# Reshaping a nanobody against Pcc1

The target was transcription factor Pcc1 from *Candidatus* Woesearchaeota.

Target sequence: MAENSGYGITLRLQLDSKSSKDFLSSIKPELSNEYRISAKGNAVEIRFSAREACDFEAKCASLSKYIKLFEKSARLAKE

Starting nanobody, numbered sequentially along the chain: QVQLQESGGGLVQAGGSLRLSCAASGSDISDSWMGWYRQAPGKQRELVAHSFGAYATLYADSVKGRFTISRDNAKNTVYLQMNSLKPEDTAVYYCNALEVSPSGKVSSYWGQGTQVTVSS

A model of the two together, with the target as the first chain:
Amino acid sequence: MAENSGYGITLRLQLDSKSSKDFLSSIKPELSNEYRISAKGNAVEIRFSAREACDFEAKCASLSKYIKLFEKSARLAKE
Amino acid sequence: QVQLQESGGGLVQAGGSLRLSCAASGSDISDSWMGWYRQAPGKQRELVAHSFGAYATLYADSVKGRFTISRDNAKNTVYLQMNSLKPEDTAVYYCNALEVSPSGKVSSYWGQGTQVTVSS
């Protein structure tokens, strides 16, 4: 596979300012440095790539897991 | 099913310290998101501290610098070290665990709580 080919994505999570800061502090340290995560206003942007589809799928699955956990944890204080 | 048992609560004077423990059984907490919540009489439950795996923690602004969440995975236990306690920290403290099933479902488990009372 060529060095500059692969699969890349930028995800934008539309959150309020506090949730964006909480997401950044809670999730960013748990992800590898292969994810770039930043807050931009009321959104969190997450960028990552992989050369092979199986690695790309794994990164997507890991990210999806963290998003579900974050959403549930944020709801617990309101229950 | 995950079962959680809090301990370490009690009566303490303002400025004092307590360490709460949450012993887990029925699942290994090393893969679980663990947290401490508290509820004072007449108030809604609020987040105190959350541990998101190996490294990340989140604290409520009201406890930052005074409280520390930590884990001992060998003992399957999470702790909350509470220093410089204030009367406004008086509450029932609850341990929570979030677990992701193989199917991807997120389940939430709660302990029965431990009372912390801080006198002035």

All structures and outcomes described here were computed, and none was measured in an experiment.

## 1. A56G + V100L

With A56G + V100L, predicted binding was stronger than for the starting nanobody, and this design became the current lead. In CDR2, A56 had rested against target S26, P29 and E30, hydrogen-bonding to E30 through its backbone, whereas glycine only grazed target S26 and K28. Neighboring binder Y55 traded its hydrogen bond to target E30 for a backbone pairing with K28, suggesting that glycine let the loop settle differently. In CDR3, L100 kept valine's contact with target K65 but lost L69. Neither substitution could be credited alone.

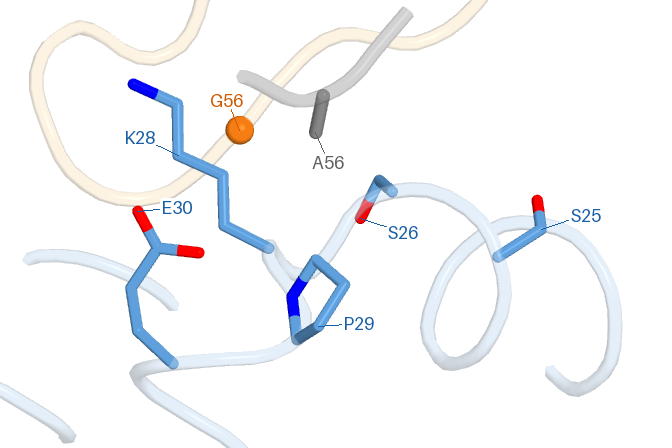
A56G near target S26, K28, P29 and E30, with the old side chain gray, the new one orange and target residues blue. In every panel, a dashed line is a polar contact in that particular model; some don't hold up in repeat predictions, and the text doesn't count them.

## 2. W33L + G53K

W33L + G53K gave stronger predicted binding and became the current lead. In CDR1, leucine covered target Y66 and L69 as tryptophan had, with less bulk, while CDR2 position 53 stayed peripheral. Binder H50 gained a hydrogen bond to target Y66, and binder D31 a salt bridge to target K65. The smaller residue at 33 may have made room for these, although the two substitutions were not separated.

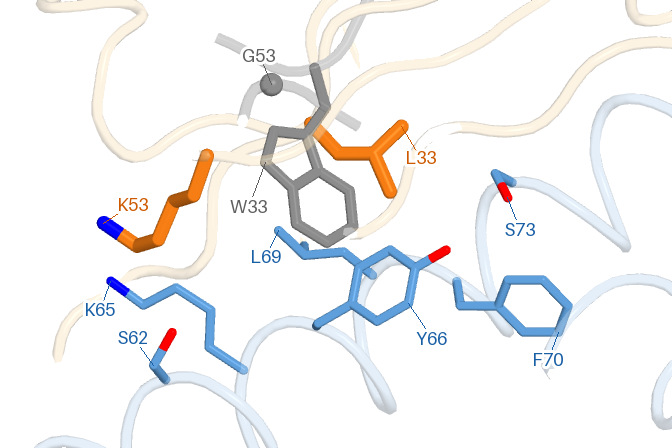
W33L + G53K near target S62, K65, Y66, L69 and F70.

## 3. D31W + L98Y

Predicted binding was much weaker with D31W + L98Y, and the pair was dropped. The design had no reliable placement on the target, so its contacts could not be read. It removed the CDR1 carboxylate that paired with target K65 and put a large ring where CDR3's L98 had fitted among target L69, K72, S73 and L76. Either could have been costly.

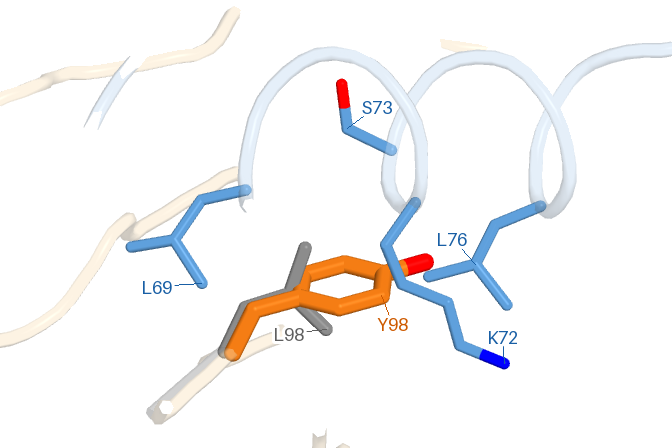
L98Y laid onto the earlier design's pose, beside target L69, K72, S73 and L76.

## 4. L98F

L98F made predicted binding weaker and was not kept. Phenylalanine retained target K72, S73 and L76 but lost L69, and framework Y37 lost its hydrogen bond to the backbone of target S73. A rigid, flat ring probably fitted this helical surface less well than a branched leucine.

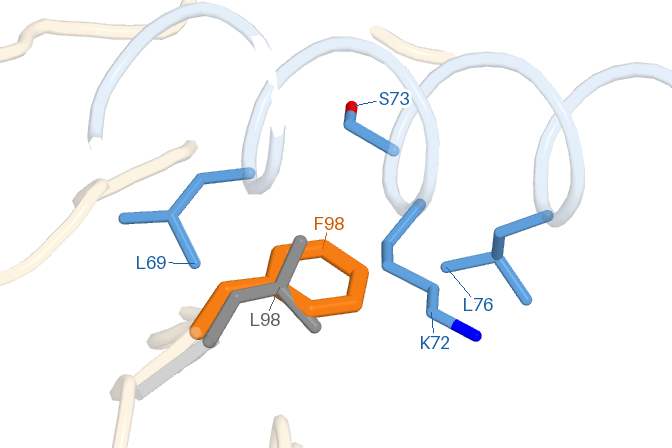
L98F against target L69, K72, S73 and L76.

## 5. F52W

Predicted binding grew stronger with F52W, which became the current lead. The larger CDR2 ring kept phenylalanine's contacts with target K65, Y66 and L69 and extended to S62. Binder Y55 gained packing on target S62 and Y35 and a hydrogen bond to Y35, giving up one to the S62 backbone. The broader coverage apparently outweighed the loss of the salt bridge between binder D31 and target K65.

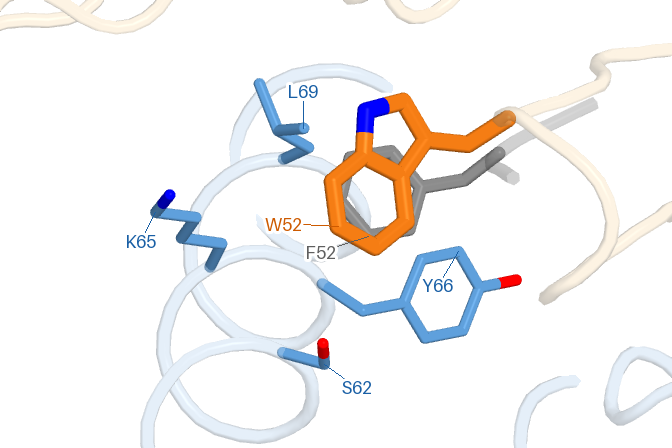
F52W against target S62, K65, Y66 and L69.

## 6. L58Y

L58Y left predicted binding essentially unchanged, so the current lead stayed. Leucine in CDR2 had touched target D22 and S26, and tyrosine kept only D22. Binder T57 lost its hold on target K28, while binder L47 and V106 picked up target S73 and K68, respectively. These exchanges may have roughly cancelled.

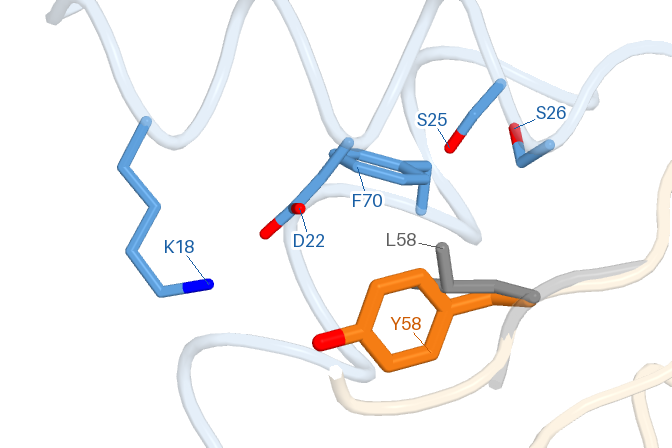
L58Y near target D22, S25 and S26.

## 7. L33W + L98F

L33W + L98F was set aside with much weaker predicted binding. Binder L33 had touched only target L69; tryptophan added Y66, F70 and S73, and F98 retained all of leucine's partners. However, the hydrogen bonds from binder H50 to target Y66 and from binder Y55 to target Y35 disappeared. The added bulk seemed to win contacts at its neighbors' expense.

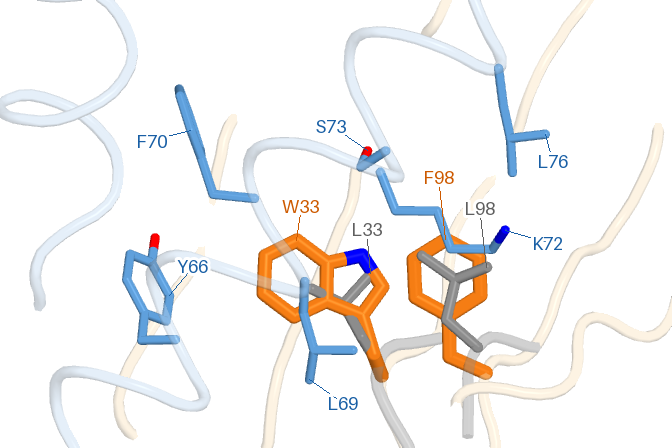
L33W + L98F among target Y66, L69, F70, K72, S73 and L76.

## 8. L33W + L58Y

For L33W + L58Y, predicted binding was much weaker, and neither was retained. W33 again spread over target Y66, L69, F70 and S73, while Y58 added target S25. Binder H50 shifted to target S26, abandoning Y66, F70 and S73. Since L58Y alone had been neutral, the tryptophan was the likelier cause.

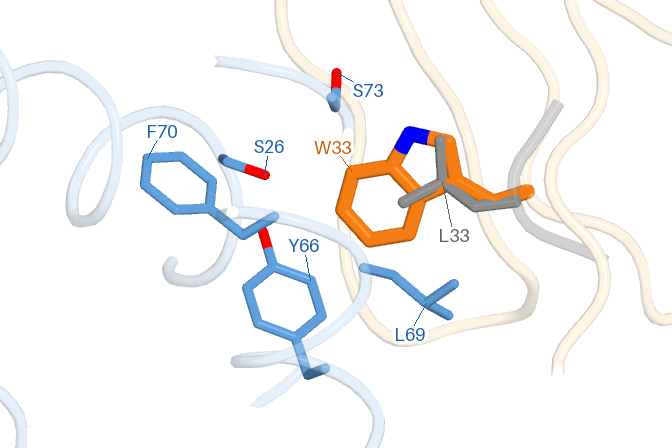
L33W near target S26, Y66, L69, F70 and S73.

## 9. L98F

L98F, now in the W52 background, produced much weaker predicted binding and was dropped. The ring again missed target L69, and binder V106 gained target K68. Such modest contact changes did not explain the size of the penalty.

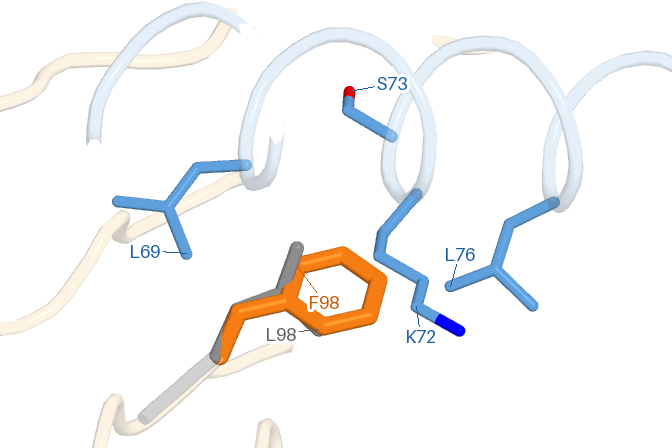
L98F beside target L69, K72, S73 and L76.

## 10. L33W

With L33W alone, predicted binding was much weaker, leaving the current lead in place. Tryptophan added target Y66, F70 and S73, but binder H50 lost its hydrogen bond to Y66, W52 lost target S62, and Y55 lost its backbone pairing with target K28. A new salt bridge from framework R45 to target E79 did not compensate. This isolated the cost of tryptophan, which probably crowded CDR2 out of position.

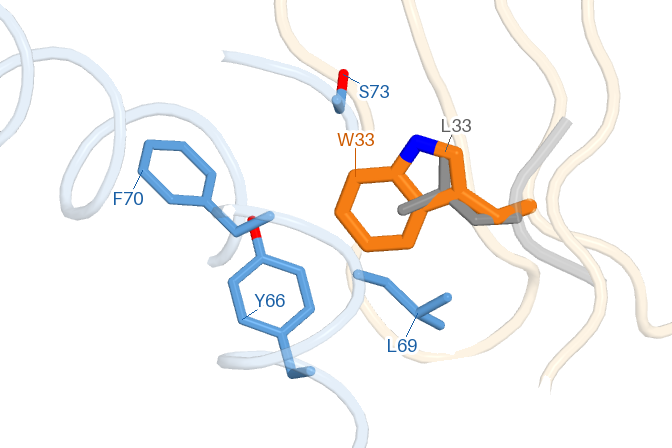
L33W against target Y66, L69, F70 and S73.

## 11. L58Y + L98F

Combining L58Y + L98F led to much weaker predicted binding, and the design was discarded. Y58 lost target S26, F98 lost target L69, and binder L100 came away from target K68. The outcome resembled that of L98F alone, with no sign of rescue by the tyrosine.

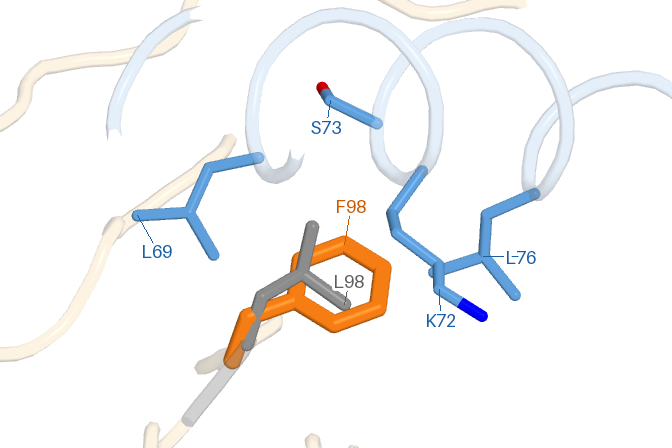
L98F near target L69, K72, S73 and L76.

## 12. L33E + Y55F

Predicted binding became much weaker with L33E + Y55F, so both were dropped. Glutamate still touched target L69 but brought a charge to a hydrophobic patch. F55 kept tyrosine's packing on target I27, L31, Y35, S62 and Y66 and added L63, yet had no hydroxyl to bond to Y35. Binder H50 also lost target Y66 and F70. The charge, the missing hydroxyl or both could have been responsible.

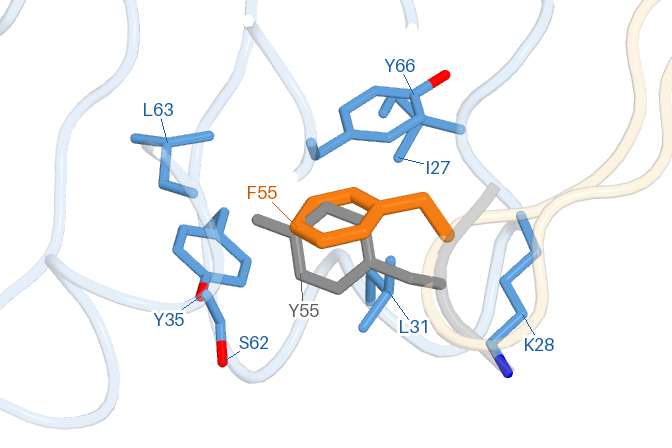
Y55F among target I27, K28, L31, Y35, S62, L63 and Y66.

## 13. L98F + G104F

L98F + G104F showed much weaker predicted binding and was not carried forward. In CDR3, F104 preserved glycine's backbone hydrogen bond to target K68 without adding any packing. F98 again missed target L69, and framework Y37 and R45 lost contacts with target A77 and L76, respectively. L98F could have accounted for the result, leaving the effect of G104F uncertain.

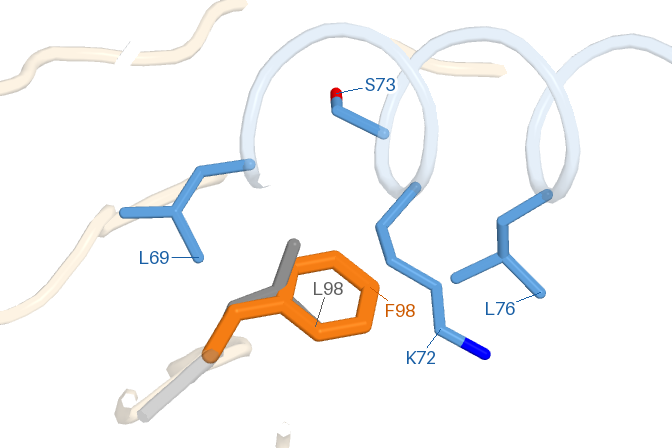
L98F with target L69, K72, S73 and L76.

## 14. W52Y

W52Y gave weaker predicted binding, and tryptophan was retained. Like the earlier phenylalanine, tyrosine covered target K65, Y66 and L69 but fell short of S62. Binder Y55 also lost target I27, and T57 its hydrogen bond to target K28. The breadth of the indole seemed to matter more than aromatic character alone.

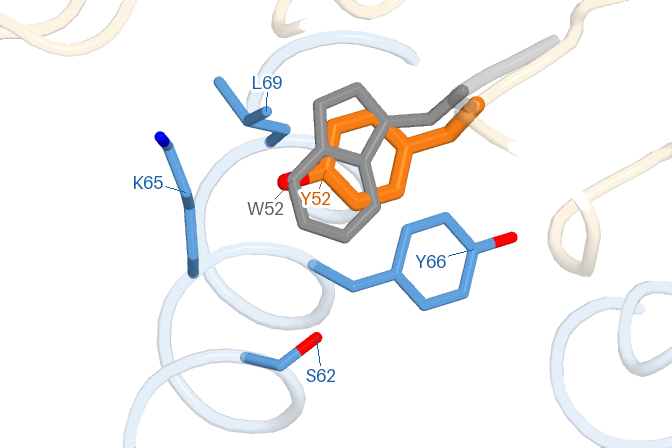
W52Y near target S62, K65, Y66 and L69.

## 15. G56D

After G56D, predicted binding was much weaker, so glycine stayed. Aspartate packed against and hydrogen-bonded to target Y66, which glycine had only brushed. Meanwhile binder W52 lost target S62, and Y55 lost target I27 and its hydrogen bond to Y35. A charged side chain here probably unseated the aromatic residues nearby.

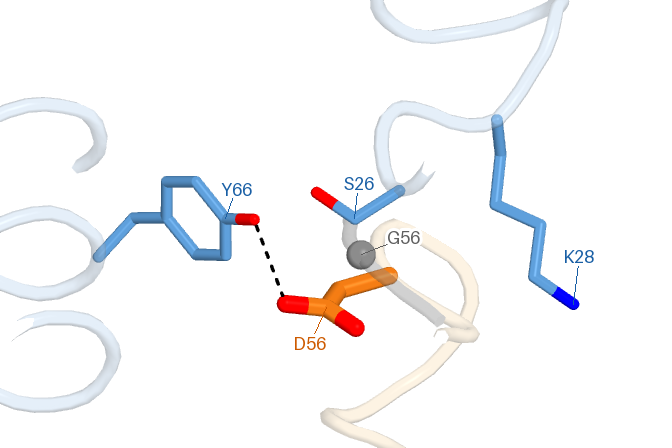
G56D near target S26, K28 and Y66.

## 16. K53P + S108V

Predicted binding was weaker for K53P + S108V, and the pair was not kept. In CDR3, valine turned serine's glancing contact with target L76 into proper packing, while proline, like lysine, only skimmed target K28. Binder H50 lost target Y66 and F70, and W52 lost target S62. Proline may have distorted CDR2, though neither substitution was tested alone.

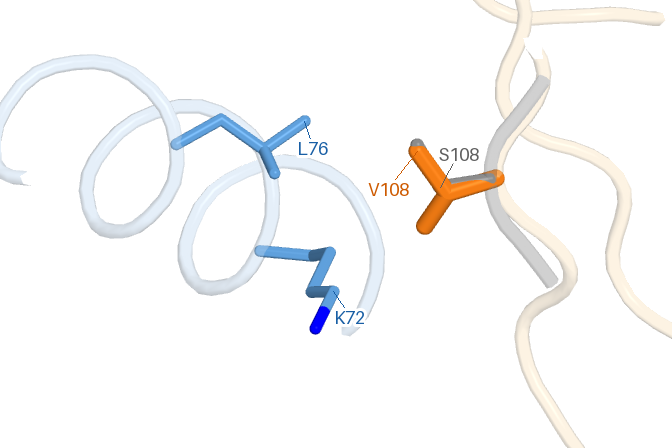
S108V beside target K72 and L76.

## 17. L58K

L58K resulted in weaker predicted binding and was dropped. Lysine formed a salt bridge with target D22 but gave up leucine's contact with S26, and binder T57 no longer packed on target K28. Tyrosine had tolerated similar losses, so the difference may have been the cost of stripping water from a charge, which the salt bridge did not repay.

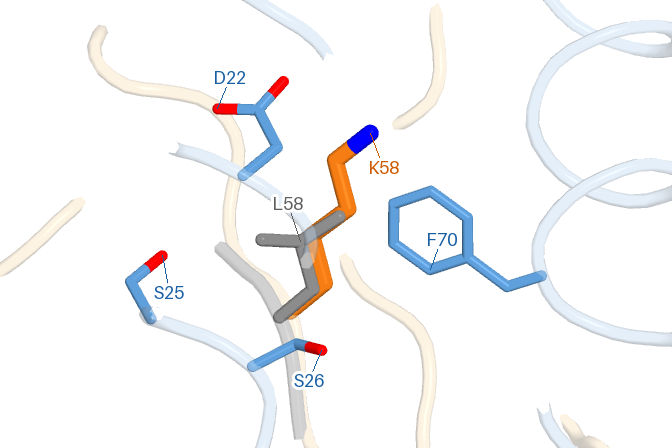
L58K near target D22, S25, S26 and F70.

## 18. H50N

With H50N, predicted binding was weaker, and histidine was kept. At the base of CDR2, the imidazole had hydrogen-bonded to target Y66 and S73 while resting on F70. Asparagine scarcely reached S73, and framework Y37 also lost a hydrogen bond to that serine. Polarity evidently was not enough without the ring's reach and shape.

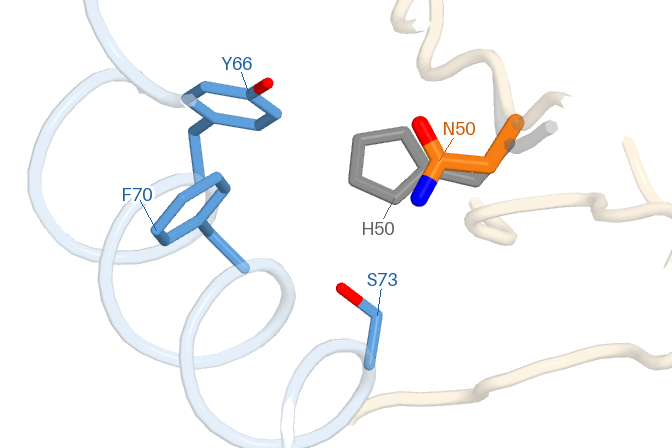
H50N near target Y66, F70 and S73.

## 19. N96I + L98Q

N96I + L98Q yielded weaker predicted binding and did not replace the current lead. In CDR3, isoleucine packed on target L76, which asparagine had only grazed, but glutamine made just slight contact with leucine's former partners, target L69, K72, S73 and L76. Losing that hydrophobic fit was the likelier cause, though the effects were not separated.

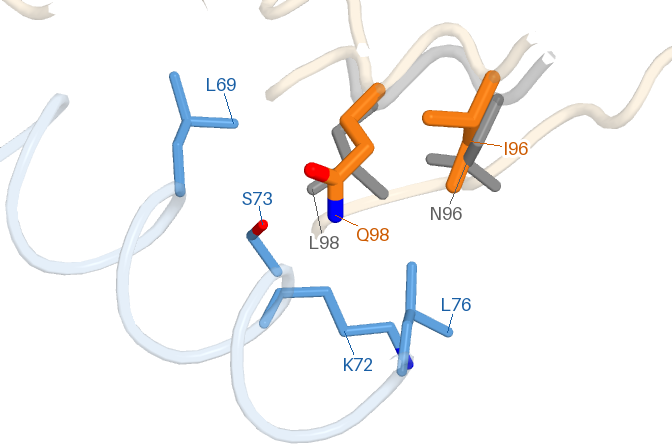
N96I + L98Q near target L69, K72, S73 and L76.

## What the predictions favor for Pcc1

Design 5 was the best overall, carrying W33L + F52W + G53K + A56G + V100L. Its predicted binding was much stronger than that of the starting nanobody, and its interface was modelled with confidence.

Final sequence: QVQLQESGGGLVQAGGSLRLSCAASGSDISDSLMGWYRQAPGKQRELVAHSWKAYGTLYADSVKGRFTISRDNAKNTVYLQMNSLKPEDTAVYYCNALELSPSGKVSSYWGQGTQVTVSS

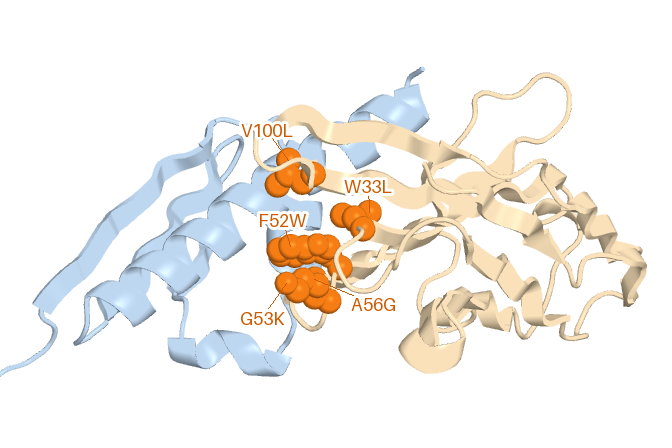
The final complex, with the target pale blue, the binder pale orange and side chains that differ from the start as orange spheres.

The predictions favored a binder that followed the target helix from S62 to A77 and also gripped the stretch around S26–K28. CDR2 carried much of this interface. It did best with histidine at 50 to bridge target Y66 and S73, tryptophan at 52 to span target S62 to L69, and glycine at 56. Binder Y55 lay among target I27, L31, Y35 and Y66, though the value of its hydroxyl was never isolated. Position 58 accepted leucine or tyrosine.

Around target L69, the predictions preferred medium-sized aliphatic side chains, with leucine at both binder positions 33 and 98. Framework Y37, R45 and W110 met target L76 and were never varied.

The substitutions to avoid were tryptophan at 33, phenylalanine at 98, asparagine at 50, a smaller ring at 52, aspartate at 56 and lysine at 58. Extra contacts or a new salt bridge did not ensure stronger predicted binding, particularly when H50, W52 or Y55 lost its grip in exchange.